# Designing a minibinder against Campylobacter DegT

A tyrosine on one helix of DegT, an aminotransferase from Campylobacter, marked the site for a 70-residue minibinder. Around it lay leucines and isoleucines, along with charged and polar side chains on neighboring helices and loops. All structures and binding outcomes described here were computed by a model, and none was measured in an assay.

Target sequence: MKEIPFFRPYTDEREYELVKESIDKNANYMVTNLENKIKSYFGVKHAITTNNGTAANHLALCAMDLKRGDKIICSVNAFPSIAQVIRHFDAEPIFVDINEDDFNINPEQLKKVLIEQKHKKLKAAFITHVAGQPADMDAIYALAKEHNIKIIDDASRAMGATYNSKLLGTMNGSYMSCFQVNPQIQNALASTGIILTNNDEMAKRAKLIRSHAIVNDSFDKDGNLGYVYDVIDVGQKYDLNSICAAFSMAQFEKLETLIKKRKEIAAIYTKELEGCPHVTTPILKRDSVFTQYIIKIDKNRDGFARELRDAGINIGLHYIPLHLLSYYKNKYNLRVNDFPVALKVYQQVLSLPIYAALEESEIKYICDTIKSVAKTRV

Starting binder: GREEQMERLREKIRSMTKEQLARVIRYLGSLSEEKLKSEKTREDVMEYLLNAVKNDLFDRKIDDFILNAR

The predicted pose of the binder on its target:
Amino acid sequence: MKEIPFFRPYTDEREYELVKESIDKNANYMVTNLENKIKSYFGVKHAITTNNGTAANHLALCAMDLKRGDKIICSVNAFPSIAQVIRHFDAEPIFVDINEDDFNINPEQLKKVLIEQKHKKLKAAFITHVAGQPADMDAIYALAKEHNIKIIDDASRAMGATYNSKLLGTMNGSYMSCFQVNPQIQNALASTGIILTNNDEMAKRAKLIRSHAIVNDSFDKDGNLGYVYDVIDVGQKYDLNSICAAFSMAQFEKLETLIKKRKEIAAIYTKELEGCPHVTTPILKRDSVFTQYIIKIDKNRDGFARELRDAGINIGLHYIPLHLLSYYKNKYNLRVNDFPVALKVYQQVLSLPIYAALEESEIKYICDTIKSVAKTRV
Amino acid sequence: GREEQMERLREKIRSMTKEQLARVIRYLGSLSEEKLKSEKTREDVMEYLLNAVKNDLFDRKIDDFILNAR
């Protein structure tokens, strides 16, 4: 029996060529080249790279000058990175429940929290686009305008996704949008975060803070060799290195190919699992780039998951709701039932393997196994 | 019927010792035993299980495991 990993990278000679170029030429230009290519692709004024996706999220909050005691809304159904970076400021994450169908923030629940937090240091909402499917941004932008808050996209899983035919990261309602270049290669080969924005001030601040808030002092062109510097704020060390930039450039060149392959796999999954009892396939309300393929199991999700794992299929879990995690639960005295939709969803979801390198025979085996497990249930 | 079964599950869960709850969460696999270190976290585990009953998320295998826990 062949074991099917949850993820396998999709690379060719291009990664090797660009990494080799970085080494051979001491290519300190590779980061700038990547940023320019991303700016050109999205048609935005600024692309600011970081050495990982969490650093991009943190840097966005640094750029907006988040202060102790400020509050940032975020989804309860997400990886901890957003809540974690908020806590680095001694600022408070304010969790909001989700929709049962797309797992994204529920605009009705967002509205309730906006009303409750009026005049209570609420600065922004960090909107996670789960699994590569954009949230209901029309509703969210309307609420943000009404309540005068900034929107930051957590699009780490959604690079290349469109909303009403516009790429995420290009829409005027978003103050900044945070991405990962290759959202499926996390912590393994190369990690590259990105902030996209058309806001000149946010870009200036992000670039400044990314590298220790250093400025070079230039008195005049004849007397300055550019080695005099100053530190004008507290900054970070989030610079992307040339090796990771080279690898990420090659992956970014493949972006549309990777998306196309995942969409094809998702279509096969959905067609093969049509009518399968006990299993609900993803409900698409908007264009998804399918960085995750999340099914719901009606009962005994853990038993279903064990049977798939025993059959050699590695699965994912997206996500354990943040209010169940010990730090957040204890710090904010959160109750298990405070976010009932996220709690129910957590007990039903499984993520299937979905990546460009997944073979057709593996897809068939996964689908056949799911149907077999489902068939034995009452 | 089903409502009677769910009430039996609720009663059993509410009466469980830490050891019984530990066996249930190990069987399920979706919660860490770290949740059983204090009475407050023990209550969280019970609320989680009761939510699962309320939403009808247990199959017969889980029902039987819970009802027969010693």

In the starting model, the binder's Y48 rested against that tyrosine, the target's Y346. Binder helices 2 and 3 approached the target's D302 and R306, helix 4 ran past its K329, R335 and Q347, and the following loop met its K299 and N300. Each variant was built on, and compared with, the best design so far, called the incumbent.

## 1. S30D/E47M

The binder's S30 hydrogen-bonded to the target's D302 and, through the backbone, to Y346. Its E47 formed a salt bridge with the target's R335 and lay against V336.

The S30D/E47M variant was predicted to be a much weaker binder than the starting design, and the model could not place it reliably. Aspartate may have been repelled by the target's D302, while methionine could not replace the ion pair. Neither change was kept.

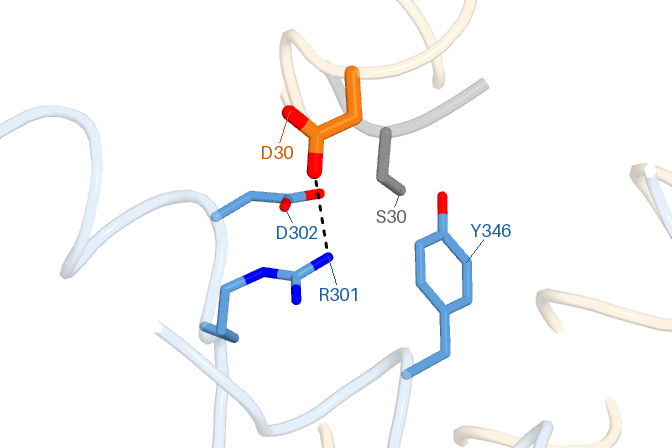
S30D near the target's R301, D302 and Y346, with the old side chain gray, the new one orange and target residues blue. Only one of the repeated predictions is pictured each time, with dashes for its possible hydrogen bonds; only those that persist from model to model count as bonds in the text.

## 2. L28N/D44P/Y48A

The binder's L28 made a backbone hydrogen bond to the target's R306. In helix 4, D44 paired with the target's K329 and touched V336, while Y48 lay against its L343, Y346 and Q347.

All told, this variant was expected to bind far more weakly, and it was discarded. No dependable pose emerged. Proline tends to disrupt a helix and alanine cannot cover the surface of an aromatic ring, so either could have contributed.

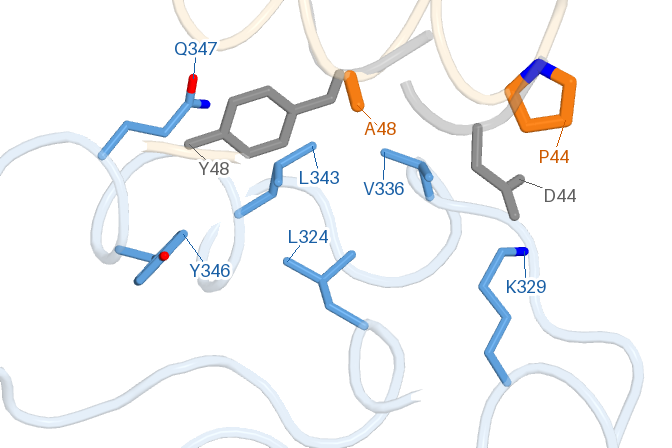
Y48A and D44P, laid onto the earlier design's pose, with the target's L324, K329, V336, L343, Y346 and Q347.

## 3. Y48S/A52N

This variant replaced the same binder tyrosine along with A52, which sat a helical turn away and only grazed the target's Q347.

Predicted binding deteriorated sharply, and the starting design remained the incumbent. The variant's placement was again uncertain. Two different small replacements for Y48 suggested that its ring mattered, although neither was tested alone.

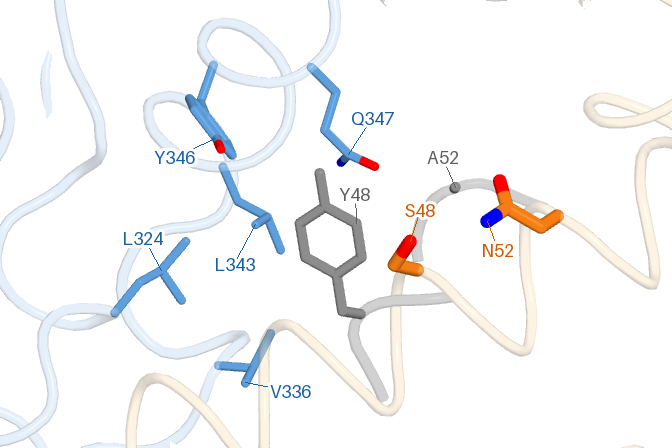
Y48S and A52N, laid onto the earlier design's pose, with the target's L324, V336, L343, Y346 and Q347.

## 4. G29N/E47K/D56E/D59G

Besides E47, the partner of the target's R335, three binder loop residues changed. G29 brushed the target's D302, D56 held its K299 by a salt bridge and a backbone hydrogen bond, and D59 hydrogen-bonded to its N300.

With these changes applied, modelled binding fell steeply, and none was retained. The model found no convincing arrangement. Lysine facing the target's arginine and the loss of D59's side chain were plausible causes, but could not be separated from the other changes.

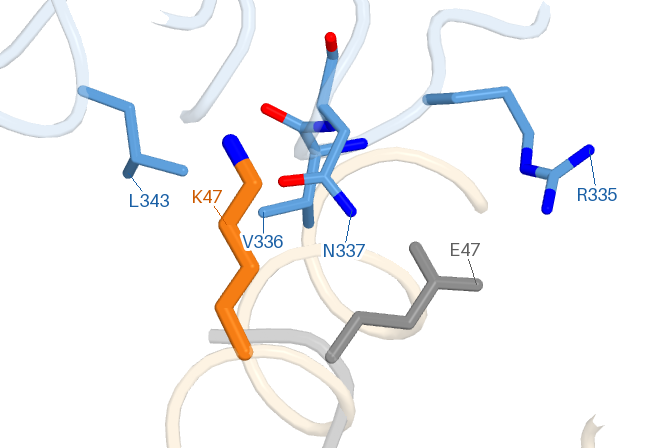
E47K, laid onto the earlier design's pose, with the target's R335, V336, N337 and L343.

## 5. K40E/N51S

The binder's K40, in the loop before helix 4, hydrogen-bonded to the target's N333. N51, within that helix, bonded to the target's N337 and Q347 and touched L343.

The K40E/N51S variant was a stronger predicted binder and became the incumbent. E40 formed a salt bridge with the target's K329, suggesting that an acid suited this spot better than another lysine. S51 kept only faint contacts, and the binder's Y48 gained a backbone hydrogen bond to the target's Q347. The binder's E47 lost its salt bridge, so that pair was apparently dispensable.

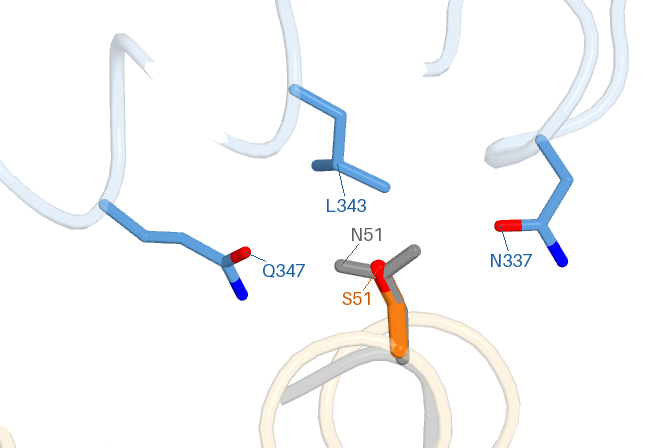
N51S with the target's N337, L343 and Q347.

## 6. L31F/S32N/E34F/A52M

L31, S32 and E34, in binder helix 3, had no lasting contact with the target. A52, in helix 4, just reached the target's Q347.

Taken together, the changes were predicted to strengthen binding, and all were carried forward. F31 settled among the target's R301, D302, A305, I315, L317 and L350, with backbone hydrogen bonds to D302 and Y346. F34 covered the target's I320, L324 and Y346, N32 hydrogen-bonded to its D302, and M52 leaned on its Q347. Burial of nonpolar surface probably outweighed the hydrogen bonds lost by the binder's S30 and K35, though no single change could be credited.

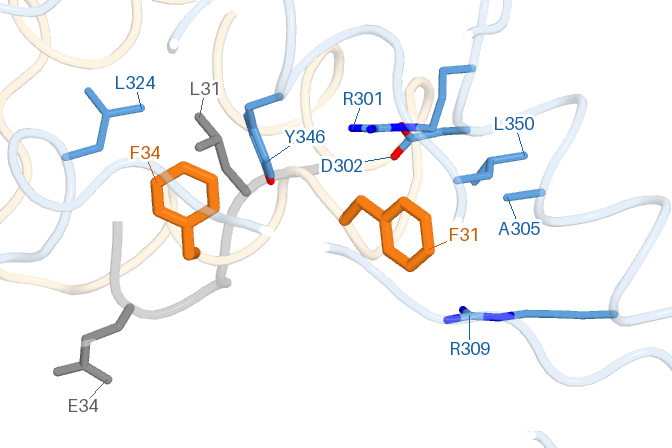
L31F and E34F, with the old binder laid onto the new pose, beside the target's R301, D302, A305, R309, L324, Y346 and L350.

## 7. S30F/S38T

The binder's S30, in helix 3, now only skimmed the target's D302. S38, in a loop, had no steady partner.

Predicted binding held about level, so the incumbent stood. F30 likewise scarcely reached the target, and T38 found no partner. The binder's N32 gained a backbone hydrogen bond to the target's D302, but the new side chains seemed to add little.

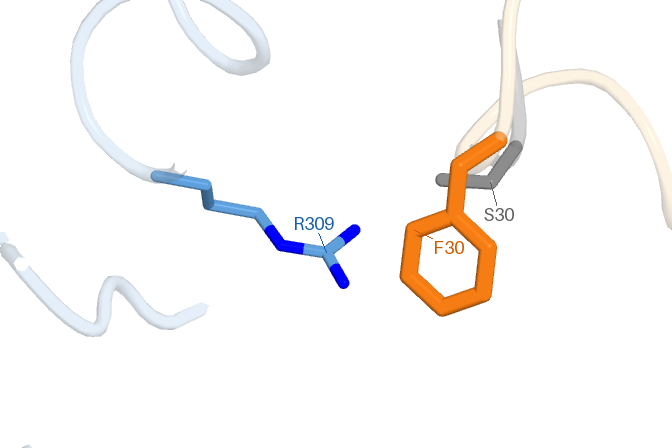
S30F with the target's R309.

## 8. F34E/M52A

These changes restored two starting residues. The binder's F34 had been lying against the target's I320, L324 and Y346, and its M52 against Q347.

When they were applied, computed binding dropped greatly, and the variant was set aside. E34 made no stable contact and A52 hardly reached the target. The binder's S30 and K35 regained hydrogen bonds, but F31 lost its packing against the target's R301, D302 and A305. A carboxylate is a poor match for nonpolar surface, and F34, M52 or both may also have helped to seat F31.

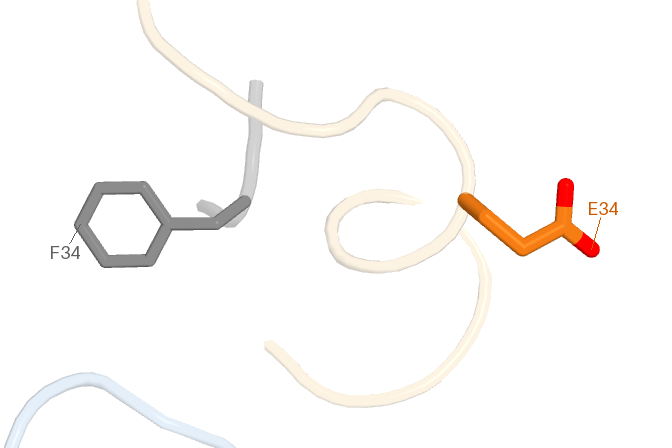
F34E, with the old binder laid onto the new pose and no target residue close enough to be drawn.

## 9. L28F/K35F/E40Y

The binder's L28, in helix 2, lightly touched the target's N300, D302, G303 and R306, while K35, in helix 3, had no consistent contact. In this comparison, E40 only brushed the target's L324 and K329.

The variant was modelled as a stronger binder and replaced the incumbent. F28 met the target's D302 and made a backbone hydrogen bond to R306, while F35 remained unengaged. Y40 lay against the target's S326 and K329 and hydrogen-bonded to the backbone of its L324 and S326. A ring bearing a hydroxyl may have suited this edge better than charge alone.

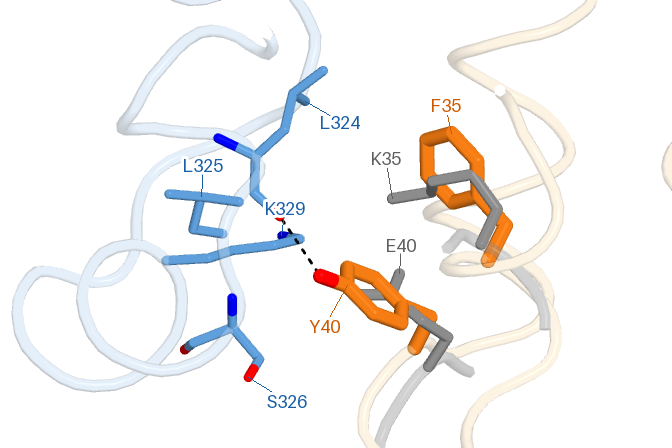
E40Y and K35F with the target's L324, L325, S326 and K329.

## 10. E47D/I62V

Both changes shortened a binder side chain. E47 was by now only glancing off the target's R335, V336 and N337, and I62, in helix 5, rested on its N300.

Overall, the variant was predicted to bind no differently and was not adopted. D47 stayed marginal, and V62 preserved the contact with the target's N300. The binder's N32 gained a hydrogen bond to the target's Y346, and its D59 a salt bridge to R377, without evident benefit.

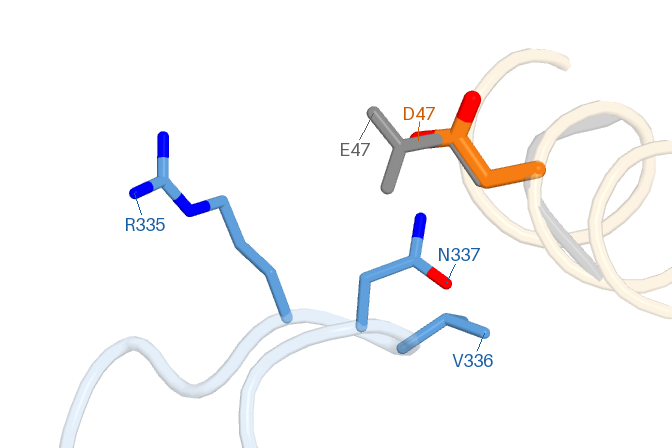
E47D with the target's R335, V336 and N337.

## 11. F31L/F34R/E47S/I62M

The binder's F31 occupied the pocket including the target's A305, I315, L317 and L350, and F34 covered the target's I320 and L324. E47 was peripheral, and I62 touched the target's N300.

Expected binding declined, and the incumbent was retained. Neither L31 nor R34 held a steady contact, and the binder's N32 and N55 lost hydrogen bonds while S30 regained some. S47 and M62 behaved much like their predecessors, pointing to the missing rings as the likelier cause.

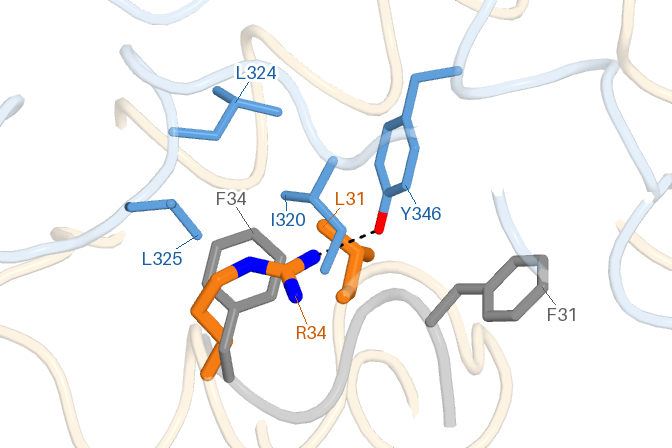
F31L and F34R, with the old binder laid onto the new pose, beside the target's I320, L324, L325 and Y346.

## 12. E47V/L57F

The binder's E47 had only light contacts around the target's V336. Its loop residue L57 shared a backbone hydrogen bond with the target's N300 and nestled against Q347 and Q348.

With this pair, predicted binding went down markedly, and both changes were dropped. Yet V47 lay against the target's V336 and N337, and F57 kept leucine's contacts while adding the target's K344. Hydrogen bonds from the binder's F28 and N55 disappeared, perhaps through a shift in seating, but the contacts did not explain so large a loss.

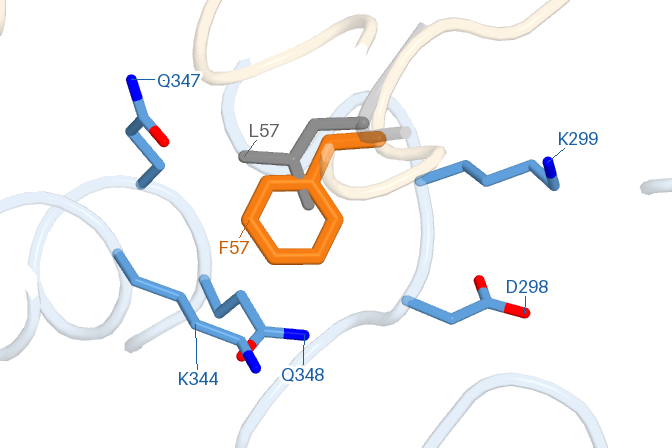
L57F with the target's D298, K299, K344, Q347 and Q348.

## 13. A22K/S30F

Neither A22, in binder helix 2, nor S30, in helix 3, had a persistent target contact.

The A22K/S30F variant was a stronger predicted binder and became the incumbent. K22 made no steady contact, but F30 now lay against the target's D302, A305, R306 and R309. The binder's G29 gained a backbone hydrogen bond to the target's R306, and F30, F31 and N32 each gained one to its D302. Because S30F had brought no gain in variant 7, any benefit probably depended on its surroundings, either K22 or the changes from variant 9.

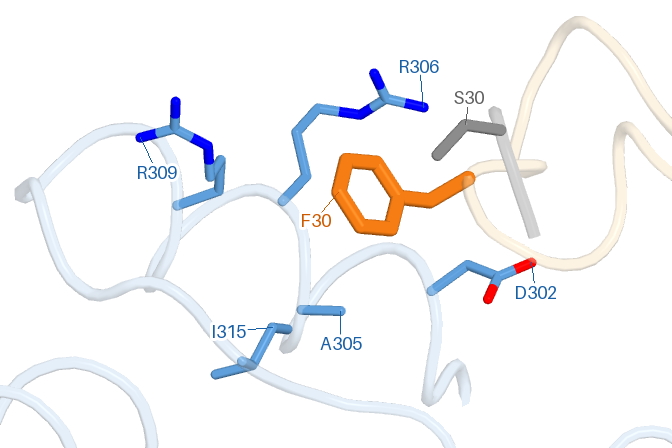
S30F with the target's D302, A305, R306, R309 and I315.

## The final design

Variant 13 was the best overall, with a confidently modelled interface and far stronger predicted binding than the start. It carried A22K/L28F/S30F/L31F/S32N/E34F/K35F/K40Y/N51S/A52M.

Final binder: GREEQMERLREKIRSMTKEQLKRVIRYFGFFNEFFLKSEYTREDVMEYLLSMVKNDLFDRKIDDFILNAR

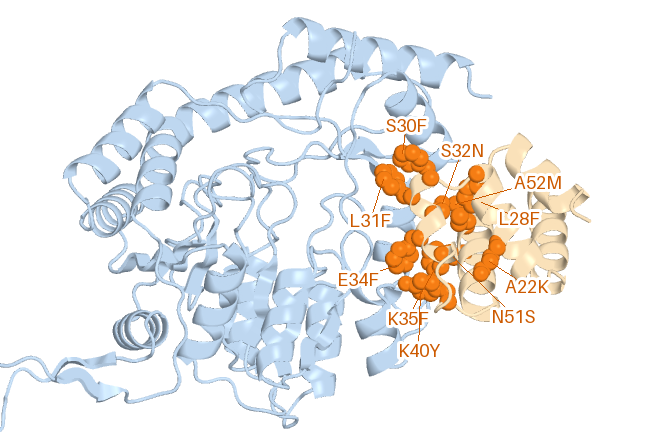
The whole final complex, with the target pale blue, the binder pale orange and side chains that differ from the start as orange spheres.

## What the target wanted

The predictions favored aromatic side chains on binder helix 3: F31 in the target's I315/L317/L350 pocket, F34 over its I320 and L324, and, in the final context, F30 beside its R306 and R309. They also favored Y40 near the target's K329, Y48 against its Y346, and M52 on its Q347. Polar contacts framed these, with binder N32 at the target's D302, D44 at its K329, D56 at its K299 and D59 at its N300. Aspartate at binder position 47 and valine at 62 were tolerated.

The predictions disfavored variants with charge at binder position 34, leucine at 31, a small residue at 48, proline at 44, aspartate at 30, lysine at 47 or phenylalanine at 57. Since changes always came in groups, each of these preferences remained an inference.